Interviewer: The site on this AlpA family phage regulatory protein, from Limnohabitans, mixes greasy and aromatic side chains with flexible, positively charged ones. How does a nanobody cover the first kind while accommodating the second?

The target sequence is: MKTNHQSAPALTPPPLTMKLLRLHGVEEKTGLKKSAIYAAMANKDDPFPAPVRIGARAVAWRLADVEAWIAGRTEARPQGGGK

The starting nanobody, numbered sequentially along its chain, is: QVQLVESGGGSVQAGGSLRLSCAASGNIFDVWNMGWFRQAPGKEREGVAALSIGLDFPYYADSVKGRFTVSLDNAKNTVYLQMNSLKPEDTALYYCAAGLSGSLVGILEPSKYDYWGQGTQVTVSA

The predicted pose of the binder on its target:
């Protein structure tokens, strides 16, 4: 359950884009394993967010980007459209 | 600026192997992706394999999966393409390319790459 800080009415106190997740944090947040995350990053229709470089061989993802991707997931539907 | 020099091309019989090398120099810390592309006469350049440097993760065209392997030697700033079980259809001019975008969308598309080598010829005879 999300906490109710009363700061939500300011619409976005310091953006969570300032927080970075390493791969394990992304796996925990999305429920996806490493290979699925990397495959999703190449998906042309709805790509998983690109990371930022935080060292010579180290990358991380902005939390806000990951959360926006999660929020954009389309819920499953039983009907296949007007076929 | 990034400079790319390919080597390792040559002629082999079908079923043979070759290893291509791509030595990178210049502003290499700006590079996110390294790709291998090929172009046969009369055909468009097509993506063969690519490596996301930051993820250390390869991507392959369906036509080469299981036969080709891309890898990186960080100490030499060199990307390799190991090509096994070569077929006459693999005959082409092979190019190394470097991409500056951190996006992986279209990682096998030539339009996503900013710097290109001059190419090395691979010829596979039946």

Designer: Every structure and outcome here is computed, and none is measured. Each mutant edits the current lead, initially that starting nanobody.

Interviewer: Does Gly106Leu, in CDR3, make the binder stick better?

Designer: No, predicted binding stays roughly where it was. Neither glycine nor leucine makes lasting contact with the target, so we keep glycine.

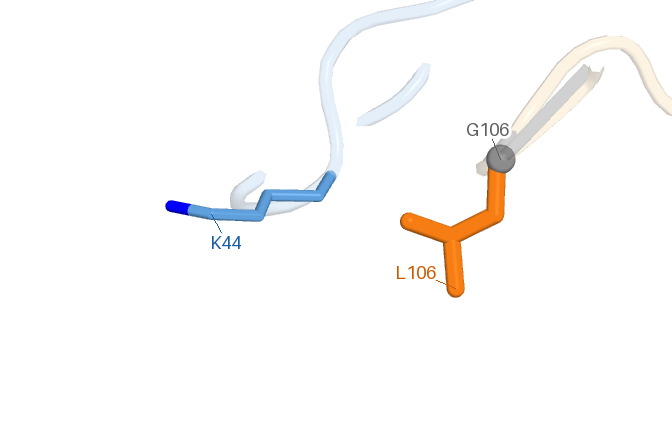
Gly106Leu near target Lys44, with the old side chain gray, the new one orange and target residues blue. The close-ups each come from a single predicted structure, whose polar contacts are dashed; the discussion ignores those that don't recur across predictions.

Interviewer: Is the CDR2 mutant Leu55Tyr worse than the current lead?

Designer: Yes, it is predicted to be far worse. Leucine nestles against the target's Tyr38, Met41 and Trp61, whereas the mutant has no reliable placement. A rigid ring with a hydroxyl may fit this hydrophobic patch poorly.

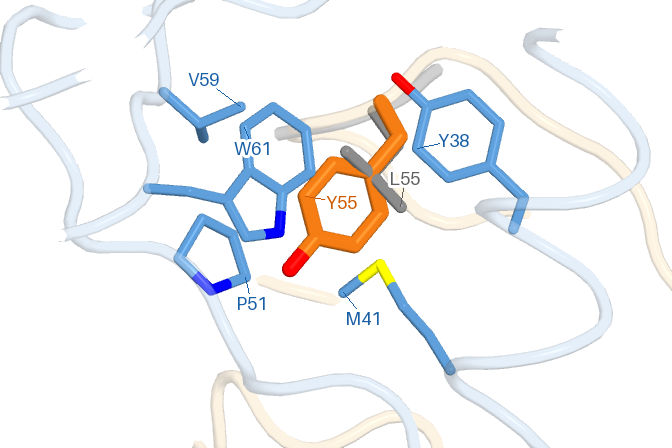
Leu55Tyr with target Tyr38, Met41, Pro51, Val59 and Trp61.

Interviewer: Do Ser103Ala and Gly106Asn together, in CDR3, hurt binding?

Designer: Yes, predicted binding suffers. Ser103 only grazes target Ala50, Gly106 has no lasting partner, and the mutant's docking is uncertain. Those contacts don't explain the loss, and neither edit can be singled out.

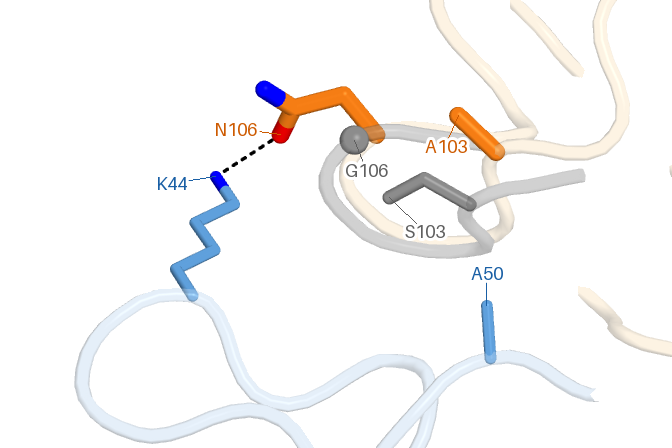
Ser103Ala and Gly106Asn near target Lys44 and Ala50.

Interviewer: Does Phe57Thr, in CDR2, favor binding or disfavor it?

Designer: It strongly disfavors it in the prediction. Phenylalanine lies against target Tyr38, and with threonine no dependable complex emerges. A short polar side chain probably cannot replace that contact between rings.

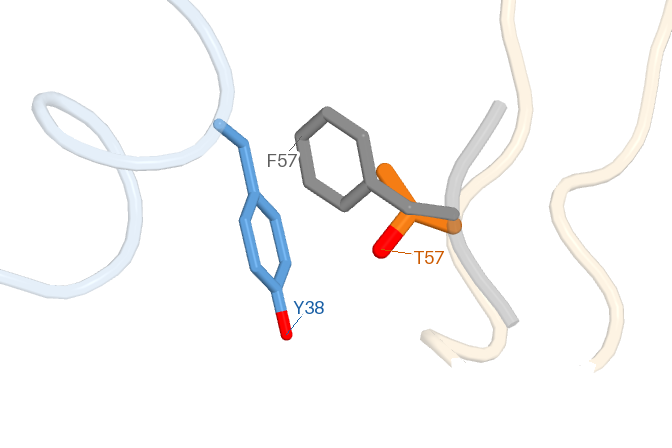
Phe57Thr beside target Tyr38.

Interviewer: Is Phe57Ile worth trying?

Designer: Probably not; binding is predicted to fall steeply, again without a trustworthy pose. Isoleucine is hydrophobic too, which suggests that phenylalanine's flat shape matters against target Tyr38.

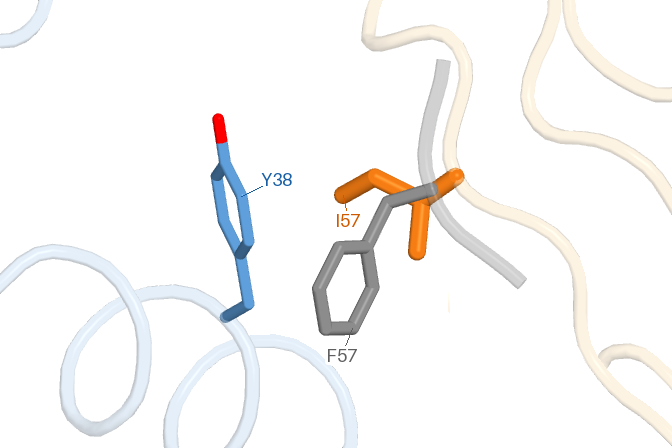
Phe57Ile beside target Tyr38.

Interviewer: Would you call Val105Ala, in CDR3, a gain, a loss or neutral?

Designer: Neutral, as modelled. Valine touches the target's Lys44 and Pro47; alanine keeps Pro47 and makes a backbone hydrogen bond with target Met41. Binder Tyr59 gains packing against target Tyr38, but binder Phe29 loses its hydrogen bond to target Arg53, and binder Leu104 leaves target Ala42. The changes seem to cancel, and valine stays.

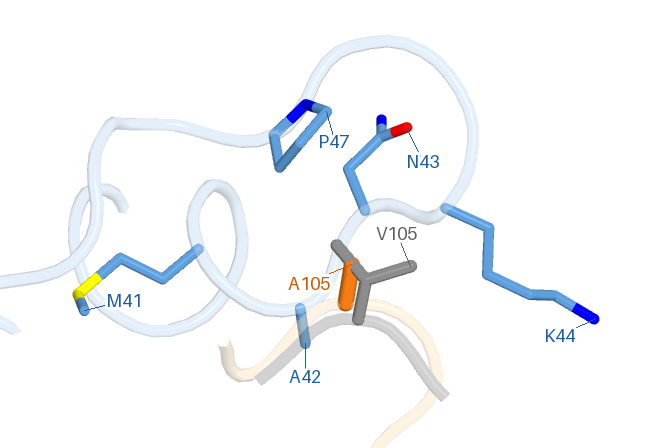
Val105Ala with target Met41, Ala42, Asn43, Lys44 and Pro47.

Interviewer: Does Val105Tyr improve binding?

Designer: No, it makes predicted binding worse, and the pose becomes uncertain. Since alanine is tolerated, the space valine occupies by target Lys44 and Pro47 may simply be too tight for a ring.

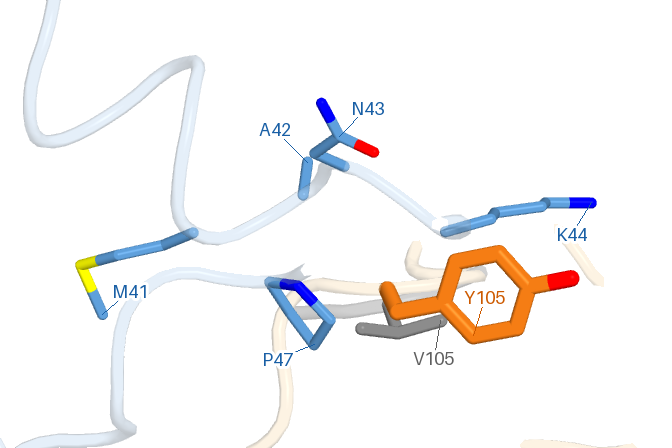
Val105Tyr laid onto the earlier design's pose, with target Met41, Ala42, Asn43, Lys44 and Pro47.

Interviewer: Is the CDR2 mutant Gly54Leu worse than the current lead?

Designer: No, it's predicted to be better, and it becomes the current lead. Glycine only brushes the target's Arg53, Arg57 and Val59, while leucine settles against Val59. Covering that greasy surface apparently outweighs losing binder Val31's backbone hydrogen bond to target Arg53 and binder Leu55's contact with target Trp61.

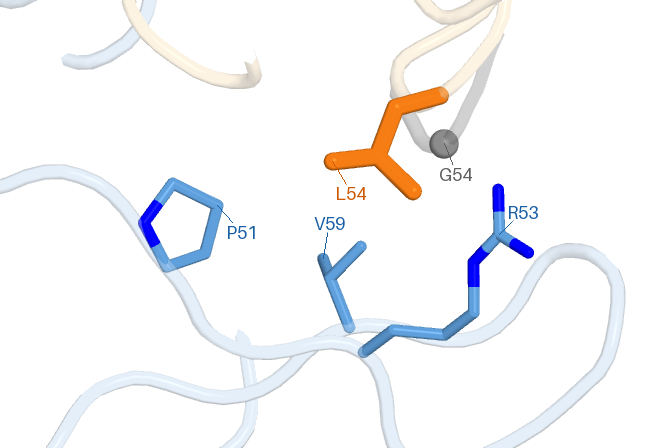
Gly54Leu with target Pro51, Arg53 and Val59.

Interviewer: Does Gly102Ala, in CDR3, hurt binding?

Designer: No, it helps in the prediction, and we carry it forward. Glycine skims target Ala50; alanine skims Pro51 as well, and binder Trp32 now reaches target Val59. Alanine allows fewer backbone shapes than glycine, so it may steady the loop.

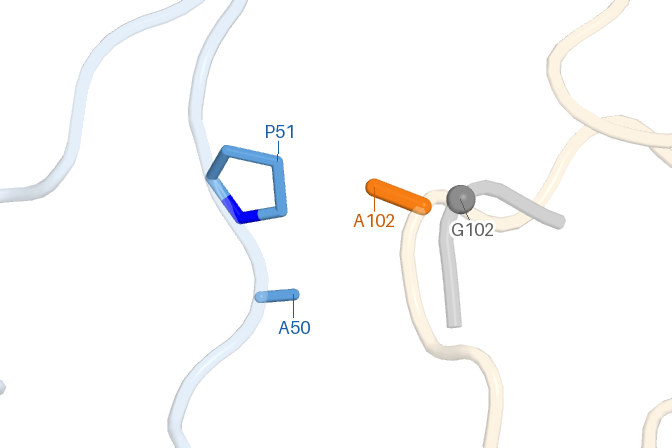
Gly102Ala near target Ala50 and Pro51.

Interviewer: Do Leu54Phe and Leu55Phe together favor binding or disfavor it?

Designer: They disfavor it, by the prediction. Position 54 keeps its target partners, Arg53, Arg57 and Val59, while 55 adds Pro51 and Val59 to Tyr38, Met41 and Trp61. More contact need not mean better fit: neighboring rings may crowd the site, though neither edit is isolated.

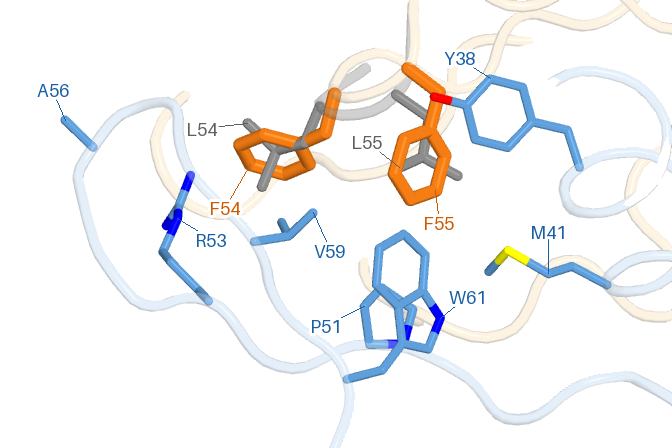
Leu54Phe and Leu55Phe with target Tyr38, Met41, Pro51, Arg53, Val59 and Trp61.

Interviewer: Is it worth pairing Phe29Tyr in CDR1 with Ile53Ala in CDR2?

Designer: Probably not; binding is predicted to fall. Tyrosine keeps the backbone hydrogen bond and packing with target Arg53 and adds target Ala56, while alanine loses isoleucine's faint touch on target Arg57. These small shifts don't reveal which edit is costly.

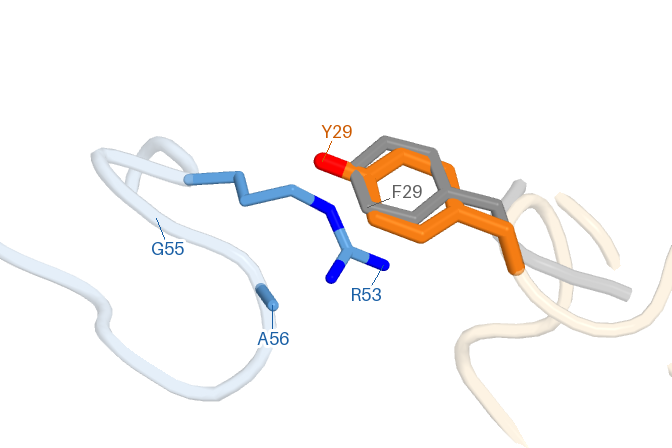
Phe29Tyr with target Arg53, Gly55 and Ala56.

Interviewer: Ser52Ala in CDR2 with Leu104Ala in CDR3: gain, loss or neutral?

Designer: A large predicted gain, and both edits enter the current lead. Position 52 has no steady target partner before or after. Ala104 meets the target's Met41 and Ala42 just as leucine does, and binder Glu109 regains the salt bridge to target Lys44 seen in the starting design. Less bulk may let the loop sit closer, but the credit belongs to the pair.

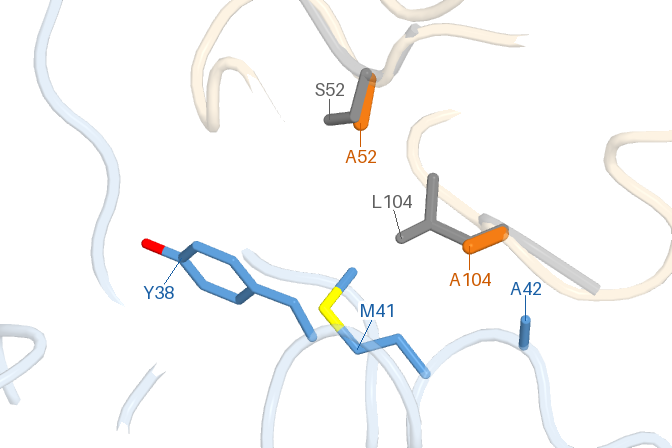
Ser52Ala and Leu104Ala with target Tyr38, Met41 and Ala42.

Interviewer: Does Trp32Phe, in CDR1, tighten the binder's hold?

Designer: No, it weakens predicted binding. Tryptophan spans the target's Pro51, Val52, Arg53 and Val59, whereas phenylalanine hardly reaches Arg53. The smaller ring seems unable to cover this strand surface, even though binder Leu55 picks up target Trp61.

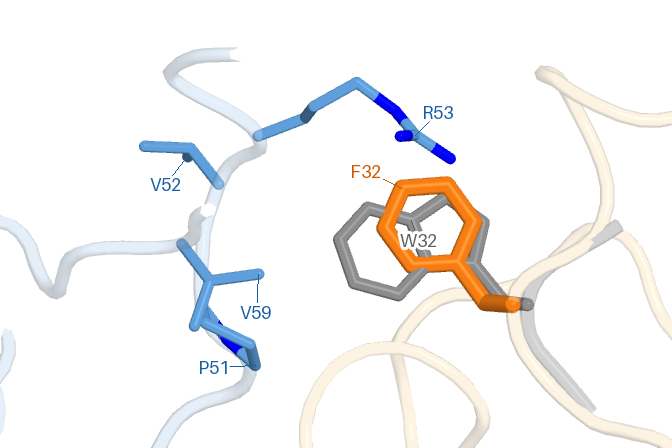
Trp32Phe with target Pro51, Val52, Arg53 and Val59.

Interviewer: Is the mutant combining Phe57Ile with Ser103Leu worse than the current lead?

Designer: Yes, far worse in the prediction, with no credible docking. In the lead, Phe57 rests against the target's Ser35 and Tyr38, and Ser103 grazes target Ala50. Phe57Ile alone does similar damage on the starting design, so it could account for this; Ser103Leu's part is unknown.

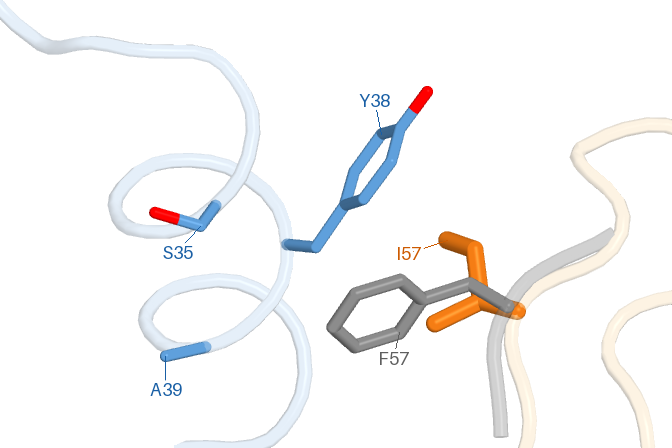
Phe57Ile with target Ser35, Tyr38 and Ala39.

Interviewer: Does Trp32Leu hurt binding?

Designer: Yes, predicted binding suffers badly. Leucine gives up tryptophan's broad contact and keeps only a glancing one with target Arg53, while binder Leu55 again gains target Trp61. With phenylalanine costing less, flat aromatic area appears to be what counts.

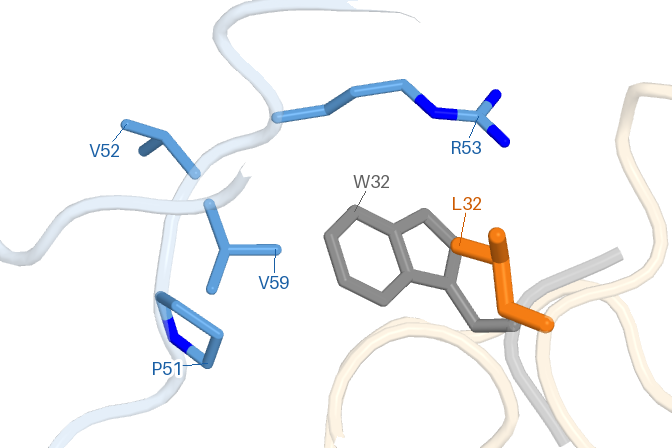
Trp32Leu with target Pro51, Val52, Arg53 and Val59.

Interviewer: Does Phe57Ala favor binding or disfavor it?

Designer: It disfavors it, as computed. Alanine still touches target Tyr38 but loses Ser35. Binder Leu54 gains target Arg57, and binder Leu55 gains target Trp61 and a backbone hydrogen bond to Tyr38, yet that falls short. The ring seems hard to replace, although alanine may disturb the loop less than branched threonine or isoleucine.

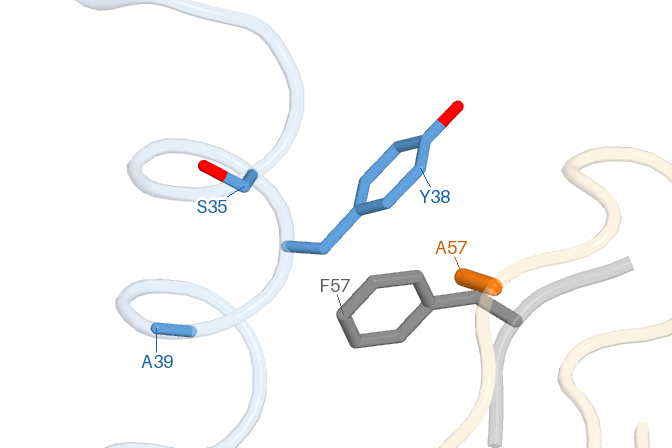
Phe57Ala with target Ser35, Tyr38 and Ala39.

Interviewer: Is Phe29Trp worth making?

Designer: Not for binding; little change is expected, so phenylalanine stays. Both residues touch the target's Arg53 and Ala56 and make the same backbone hydrogen bond to Arg53. Binder Val105 gains target Lys44, but the larger ring itself finds no new partner.

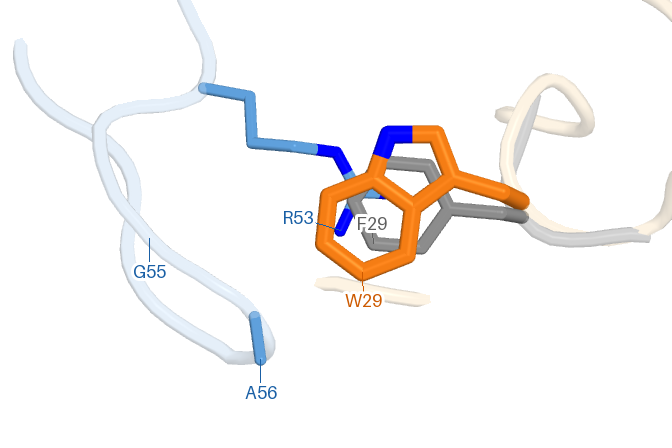
Phe29Trp with target Arg53, Gly55 and Ala56.

Interviewer: How would you label Ala104Ile: gain, loss or neutral?

Designer: A large predicted loss. Isoleucine meets the same target residues as alanine, Met41 and Ala42, and binder Leu55 gains target Trp61. The contacts alone don't explain it, but a bulky, branched side chain may hold the loop away from that helix.

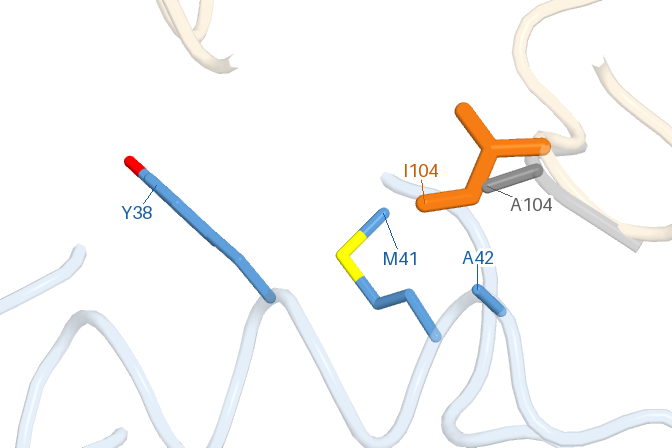
Ala104Ile with target Tyr38, Met41 and Ala42.

Interviewer: Does Tyr59Asn, in CDR2, make the binder stick better?

Designer: No, it makes predicted binding much worse. Tyrosine hydrogen-bonds to the backbone of target Tyr38 and leans against that residue and Ala42. Asparagine, though polar, seems too short, and only skims Ala42. Binder Phe57 also loses target Ser35, and new contacts from binder Leu55 and Val105, to target Trp61 and Lys44 respectively, don't compensate.

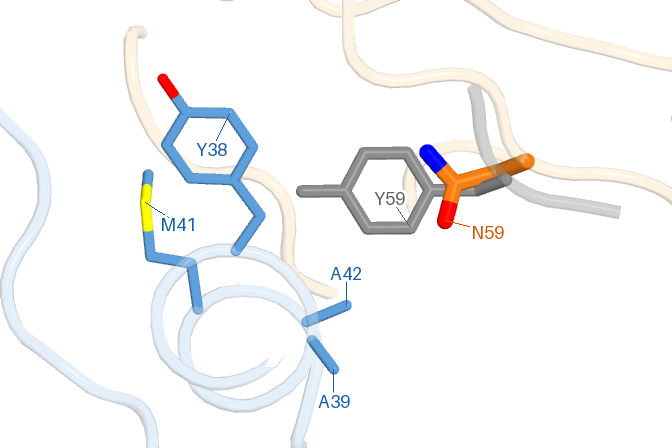
Tyr59Asn with target Tyr38, Ala39, Met41 and Ala42.

Interviewer: Which design comes out best overall?

Designer: The one carrying Ser52Ala, Gly54Leu, Gly102Ala and Leu104Ala. It is predicted to bind far better than the starting nanobody, with a confidently modelled interface.

Its sequence is: QVQLVESGGGSVQAGGSLRLSCAASGNIFDVWNMGWFRQAPGKEREGVAALAILLDFPYYADSVKGRFTVSLDNAKNTVYLQMNSLKPEDTALYYCAAGLSASAVGILEPSKYDYWGQGTQVTVSA

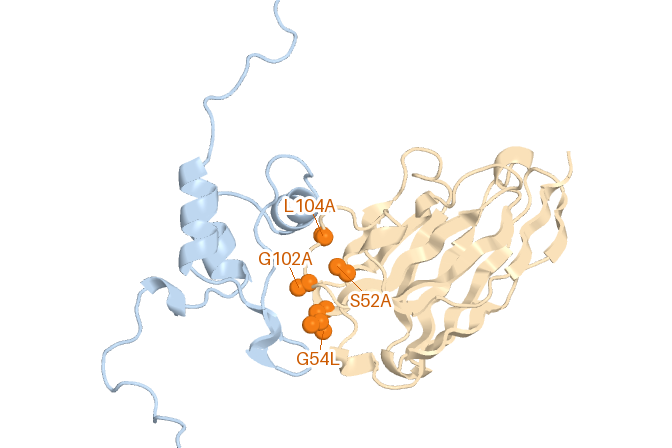
The whole final complex, with the target pale blue, the binder pale orange and side chains that differ from the start as orange spheres.

Interviewer: So what does this target want from a binder?

Designer: The predictions favor large aromatics at three binder positions: Trp32 across the target's Pro51, Val52, Arg53 and Val59, Phe57 against target Ser35 and Tyr38, and Tyr59 reaching the backbone of target Tyr38. Between them, they favor leucine at 54, covering target Val59, and at 55, against target Tyr38 and Met41.

In CDR3 they favor compact side chains: alanine at 102, alanine at 104 facing target Met41 and Ala42, and valine or alanine at 105 by target Pro47. The target's positive charges find polar partners in the model, with Lys44 paired to binder Glu109, Arg57 to framework Asn74, and Arg53 to the backbone of binder position 29, where phenylalanine and tryptophan serve about equally.

The predictions argue against shrinking the aromatics at 32, 57 and 59, against tyrosine at 55 or 105, against phenylalanine at both 54 and 55, and against isoleucine at 104. At this site, a side chain that fits its space appears to matter more than one that touches extra residues.